Researcher: The target is an HU family DNA-binding protein from a Gammaproteobacteria bacterium.

Target sequence: MQKRDLVEHVRHEAGLTRKEAKSAVDAVLSGITQALTDGDSVVLTGFGSLSARHRAAYTARHPRTGEPVAVPARKHVVFKAGKLLNESVNG

Starting minibinder: SRKIEVDLAEKDGKTTLTVTVTKEEDGKEKELFTITVTVTKDGVTIKGTPSAKSLVARLKREAKKHRNPYLILAILLGMILRAASN

Structure prediction before any mutation:
């Protein structure tokens, strides 16, 4: 499923025009993105939660030369599925 | 950092979107604000805790621009999520 398929699903289920459905999907995704960018978590009750996980900087070794390579701190987004979603997927 | 909880419930022809924003420190939660958007056959109602009075006013102005309640819900959710990040 791509974003355009989600927009079509929303258009059909909500009785919106295509432009309205895209606007609705974009508004929600943009809001979630802004919250995560600001370091906040988003809990979608009955579905799951979104947050950013921090990985600390560390030193690795180059696989060919053995020389130290600095790996910077990173963040990445983590989704945790809620109970109802996990149950739904398993039937 | 904040936790933004979004709950969408549908029961007996009533759809309720509830967004609760809390700040958690040392295992204790402090609520910053709550917004509730309710859709019934009579229209869309927007309420919030006193701390969200100006946000509620902006949400009401935006809701008046649209007729479809599902479009209203999505747009207002996006606005609430962005406001919660500030």
């Amino acid at each position: 499923m791509q974003k355009r398929d989600l927009v079509e699903h929303v258009r059909h289920e909500a009785g919106l025009t295509r432009k309205e459905a895209k606007s609705a999907v974009d508004a929600v995704l943009s809001g979630i993105t802004q919250a995560l960018t600001d370091g906040d978590s988003v809990v979608l009750t009955g579905f799951g939660s979104l947050s950013a996980r921090h990985r600390a900087a560390y030193t690795a070794r180059h696989p060919r030369t053995g020389e130290p390579v600095a790996v910077p701190a990173r963040k990445h987004v983590v989704f945790k599925a809620g109970k109802l979603l996990n149950e739904s997927v398993n039937g | 950092s904040r936790k933004i909880e979004v709950d969408l419930a549908e029961k007996d022809g009533k759809t309720t979107l509830t967004v609760t924003v809390t700040k958690e420190e040392d295992g204790k939660e402090k609520e910053l604000f709550t917004i509730t958007v309710t859709v019934t056959k009579d229209g869309v109602t927007i309420k919030g805790t006193p701390s969200a009075k100006s946000l509620v006013a902006r949400l009401k102005r935006e809701a008046k621009k649209h007729r479809n309640p599902y479009l209203i819900l999505a747009i207002l959710l996006g606005m609430i999520l962005r406001a919660a990040s500030n």

Modeller: Every structure and outcome here comes from prediction, and none has been confirmed by experiment.

Researcher: What happens with Ala9→Glu in the binder's first strand, together with Leu71→Val in its second helix?

Modeller: The pair is predicted to be severely damaging. Leu71 originally rests against the target's Glu20, while Ala9 has no consistent partner. With both swaps, the binder has no reliable placement, and the effect cannot be assigned to either one.

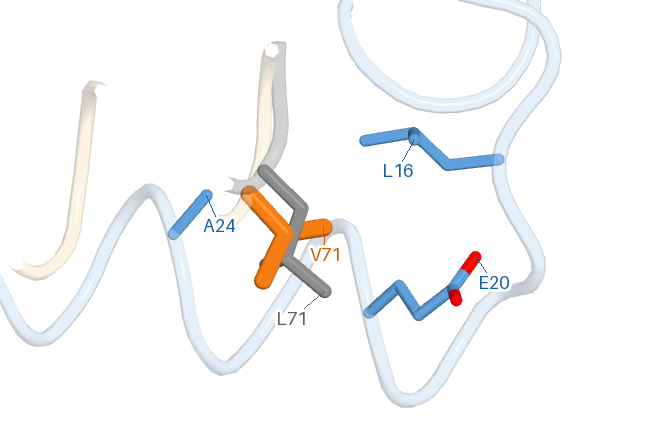
Leu71→Val near target Leu16, Glu20 and Ala24, with the old side chain gray, the new one orange and target residues blue. Throughout, dashed lines are the polar contacts of just the one model drawn; the description keeps to bonds found in a majority of the models.

Researcher: And Val6→Asp, in the first strand?

Modeller: It is predicted to weaken binding sharply. Val6 pairs its backbone with the target's Val43 and Thr45 and lies against Leu44. Aspartate leaves the complex uncertain, probably because it brings a charge into a hydrophobic spot and is a poor strand former.

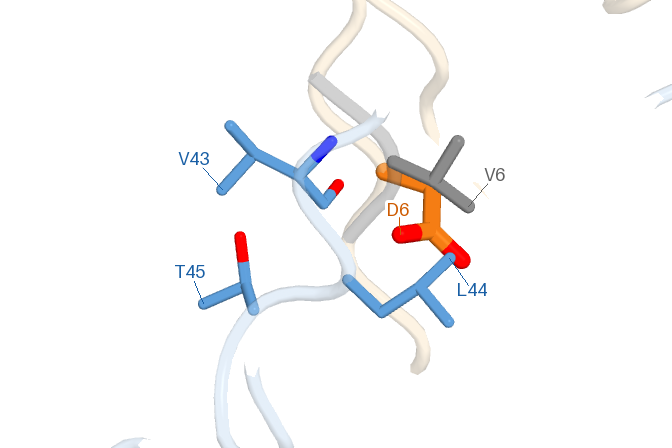
Val6→Asp beside target Val43, Leu44 and Thr45.

Researcher: What about Arg2→Ile, near the start of that strand?

Modeller: This candidate is far inferior by the score. Arg2 lies against the target's Asp40 and makes backbone hydrogen bonds with it and Ser41. Isoleucine yields no dependable arrangement, suggesting that this acidic neighbour favors a long, positive side chain.

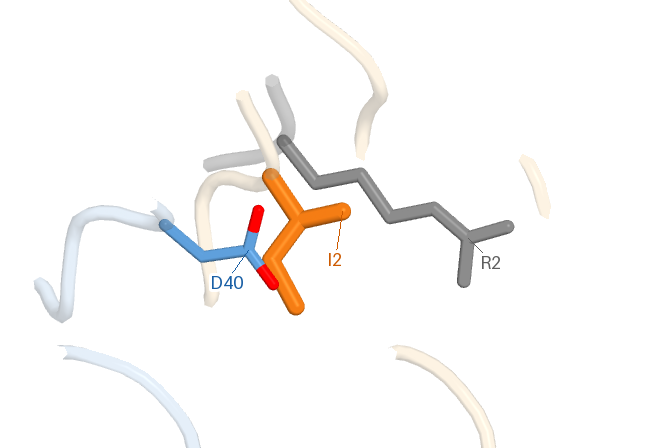
Arg2→Ile beside target Asp40, with the variant overlaid on the earlier design's pose.

Researcher: How does Ala74→Pro fare in the second helix?

Modeller: It underperforms in silico. Proline touches the target's Ala24 as alanine does, but the binder's Asn68 loses its hydrogen bond to the backbone of target Ala14. Proline cannot donate a helical hydrogen bond, so it may distort the helix and shift the preceding loop.

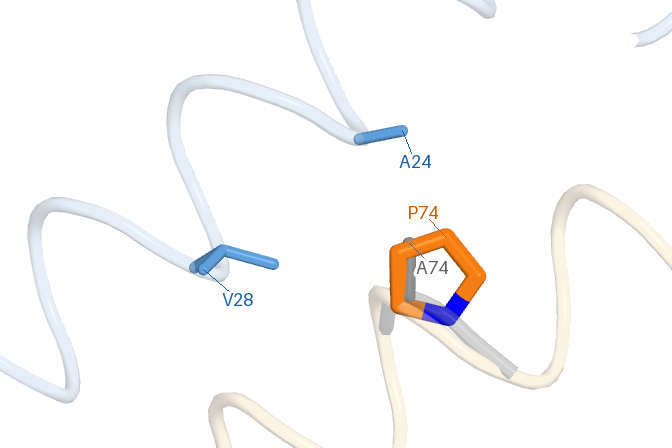
Ala74→Pro near target Ala24 and Val28.

Researcher: And Leu71→Pro with Ile75→Val, in the same helix?

Modeller: Together they are predicted to be highly damaging. Pro71 keeps the target's Glu20 and adds Leu16, while Val75 grazes Ser23 as well as the Ala27 that isoleucine brushes. The binder's Ser85 gains a hydrogen bond to Asp40, but its Asn68 and Tyr70 lose their contacts with Ala14. The helix may be settling differently, though the two swaps cannot be separated.

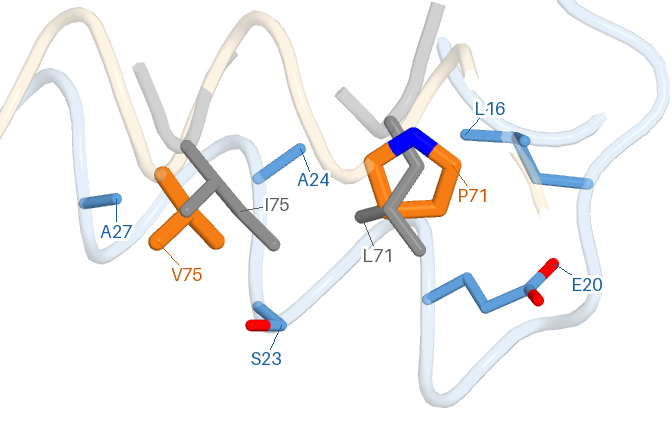
Leu71→Pro and Ile75→Val near target Leu16, Glu20, Ser23, Ala24 and Ala27.

Researcher: What does Arg2→Lys do?

Modeller: It is predicted to strengthen binding. Lysine preserves the contact with the target's Asp40 and both backbone hydrogen bonds, and adds a salt bridge to Asp40. Both residues are positive, so lysine probably just places its charge better. This candidate becomes the template for further swaps.

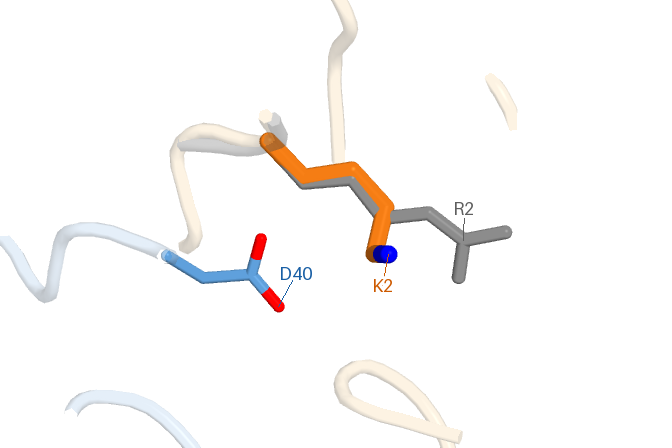
Arg2→Lys beside target Asp40.

Researcher: What about Thr16→Ile, in the binder's second strand?

Modeller: The swap is predicted to be tolerated, with essentially no change. Neither side chain makes lasting contact with the target, so the added hydrophobicity presumably has nothing to engage. The template keeps threonine.

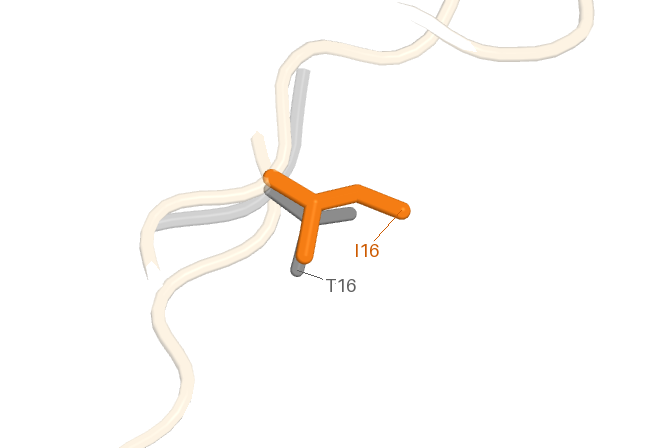
Thr16→Ile, with no target residue close enough to draw.

Researcher: And Leu71→Val alone?

Modeller: It underperforms the template by a wide margin in silico. Leucine here meets the target's Glu20 and Ala24, whereas valine meets Leu16 and Glu20. Farther along, the binder's Leu77 loses Val28. Valine is shorter and less suited to helices, which may unsettle the packing well beyond its own position.

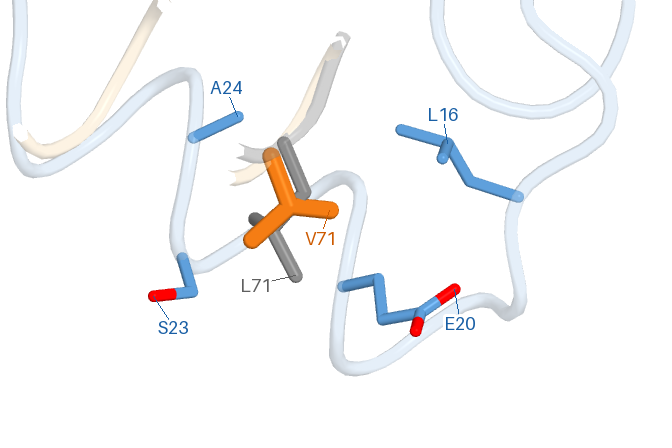
Leu71→Val near target Leu16, Glu20, Ser23 and Ala24.

Researcher: How about Lys3→Arg in the first strand, with Ser85→Val at the end of the second helix?

Modeller: By the score, that pair is greatly inferior. Arginine lies against the target's Val43 just as lysine does. Val85 keeps serine's neighbours, Gln34, Ala35 and Asp38, but has no hydroxyl and loses the hydrogen bond to Ala35's backbone. That loss is a plausible cause, though neither swap is isolated.

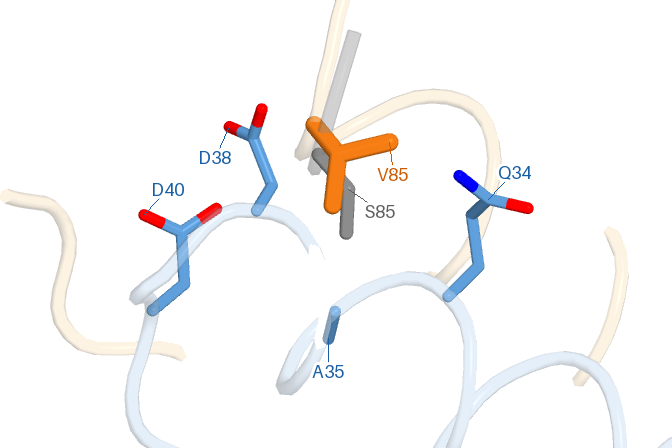
Ser85→Val near target Gln34, Ala35, Asp38 and Asp40.

Researcher: What comes of Ile4→Val, in the first strand?

Modeller: It is predicted to weaken binding substantially. Both residues make the same backbone hydrogen bonds to the target's Ser41 and Val43, so the contacts do not explain the large cost of removing one carbon.

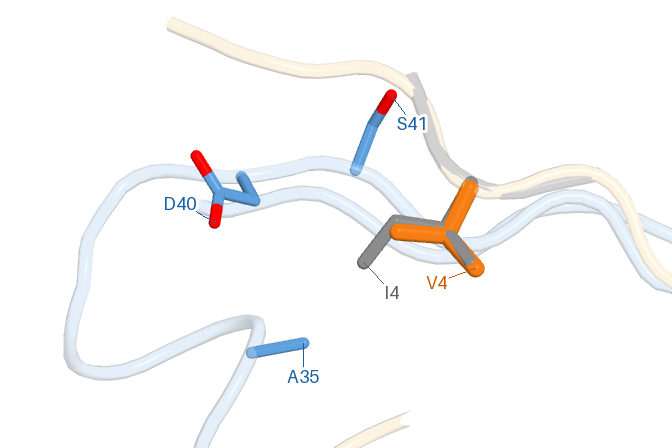
Ile4→Val near target Ala35, Asp40 and Ser41.

Researcher: And Val6→Ile?

Modeller: This candidate is inferior by the score. Isoleucine retains the backbone bonds to the target's Val43 and Thr45 and still touches Leu44. The extra carbon may crowd the site, but the contacts reveal no cause.

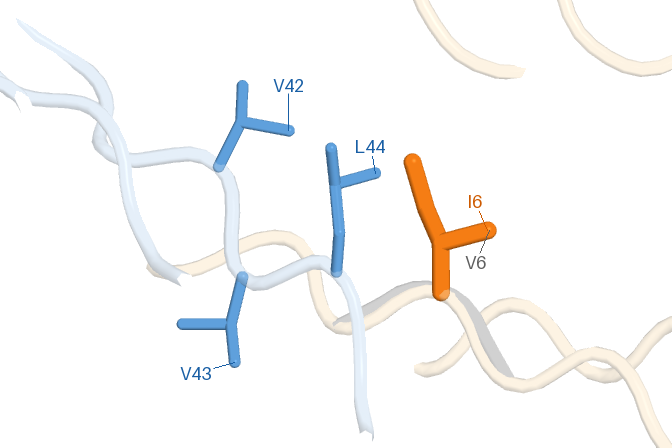
Val6→Ile beside target Val42, Val43 and Leu44.

Researcher: What about Lys2→Ile with Ala74→Val?

Modeller: The combination is predicted to be very damaging. In the template, Lys2 forms its salt bridge to the target's Asp40 and Ala74 touches Ala24, but this candidate cannot be placed with confidence. Isoleucine at position 2 is already costly alone, so this says little about Val74.

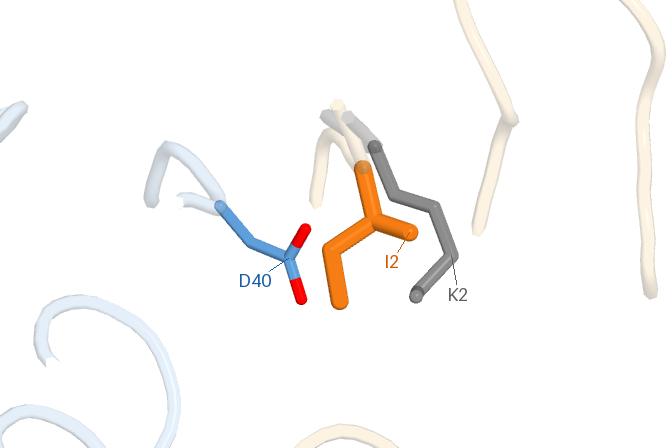
Lys2→Ile beside target Asp40, with the variant overlaid on the earlier design's pose.

Researcher: And Lys2→Glu with Ala74→Leu?

Modeller: That candidate underperforms heavily in silico and has no trustworthy bound structure. Glutamate replaces the salt-bridging lysine with a negative charge, which would be expected to repel the target's Asp40. Whether leucine suits the site at Ala24 remains unresolved.

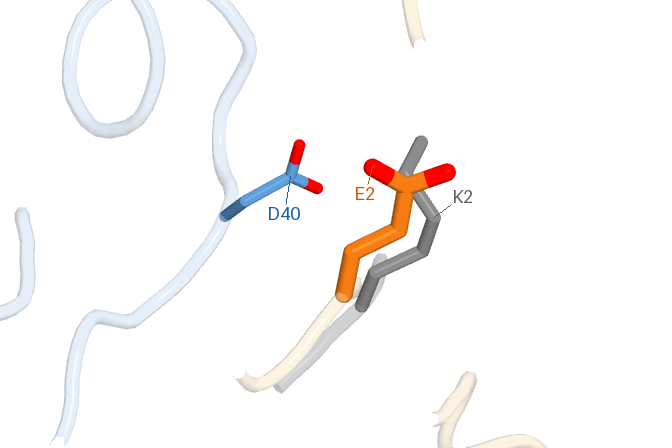
Lys2→Glu beside target Asp40, with the variant overlaid on the earlier design's pose.

Researcher: How does Glu5→Val do, in the first strand?

Modeller: It is predicted to be advantageous and joins Lys2 in the template. Both side chains rest on the target's Val43. Valine likely offers a better hydrophobic match, and its branched shape favors the extended backbone needed for strand pairing.

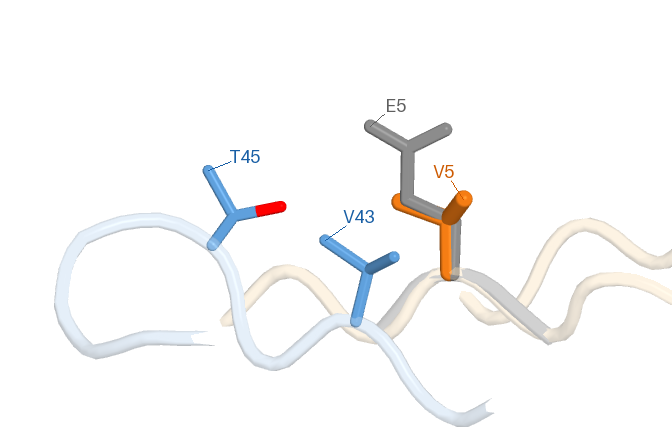
Glu5→Val near target Val43 and Thr45.

Researcher: What about Asp7→Pro, farther along that strand?

Modeller: Binding is predicted to weaken drastically. Asp7 sits against the target's Thr45, and with proline the binder finds no convincing position. The ring restricts the backbone and removes an amide hydrogen, probably disrupting the strand beside its paired stretch.

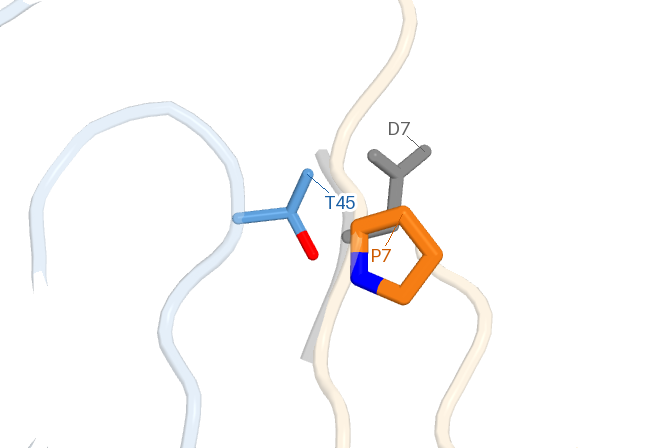
Asp7→Pro beside target Thr45.

Researcher: And Ile4→Thr with Ala74→Trp?

Modeller: They are far inferior to the template by the score. Ile4 normally pairs with the target's Ser41 and Val43, and Ala74 meets Ala24, but here the binding mode is uncertain. Threonine is smaller and more polar than isoleucine, while tryptophan may be too bulky, so either could be responsible.

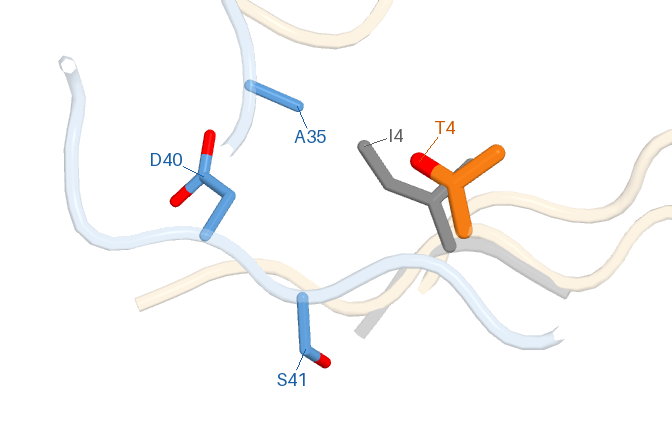
Ile4→Thr near target Ala35, Asp40 and Ser41.

Researcher: What happens with Lys3→Arg and Ala74→Met?

Modeller: This pair outperforms the template in silico, and both swaps are kept. Arg3 maintains the contact with the target's Val43. Where alanine reaches only Ala24, methionine also reaches Val10, Val25 and Val28, and the binder's Leu71 gains Leu16. A flexible side chain filling a hydrophobic hollow is an appealing explanation, although neither swap appears alone.

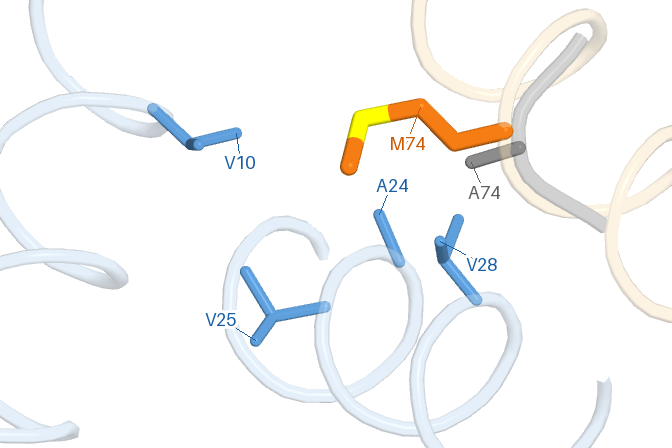
Ala74→Met among target Val10, Ala24, Val25 and Val28.

Researcher: Which design is best overall?

Modeller: That one, carrying Arg2→Lys, Lys3→Arg, Glu5→Val and Ala74→Met. It is far superior to the starting design by the score, and its interface is predicted with confidence.

Its sequence is: SKRIVVDLAEKDGKTTLTVTVTKEEDGKEKELFTITVTVTKDGVTIKGTPSAKSLVARLKREAKKHRNPYLILMILLGMILRAASN

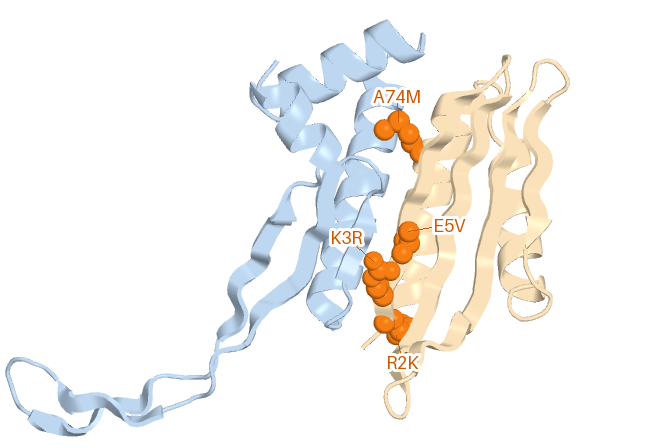
The whole final complex, with the target pale blue, the binder pale orange and side chains that differ from the start as orange spheres.

Researcher: What does this target want from a binder?

Modeller: The predictions favor a strand and a helix working together. Binder positions 2 to 7 run along the target from Asp40 to Thr45, held by backbone hydrogen bonds. Position 2 prefers a positive side chain, especially lysine, facing Asp40. Arg3 and Val5 lie against Val43, with valine favored over glutamate at 5. Ile4 and Val6 are exacting, since even a one-carbon change is unfavorable.

The helix supplies hydrophobic packing: Leu71 against the target's Leu16, Glu20 and Ala24, Met74 among Val10, Ala24, Val25 and Val28, Leu77 on Val28, and Leu81 on Gly31 and Ile32. Polar binder residues flank these, with Asn68 bonding to Ala14's backbone, Arg82 resting on Gln34, and Ser85 bonding to Asp38.

The predictions argue against proline in either contact segment, aspartate at 6, isoleucine at 2 and valine at 71. Glutamate at 2 and valine at 85 also look unfavorable, though each appears only alongside another swap.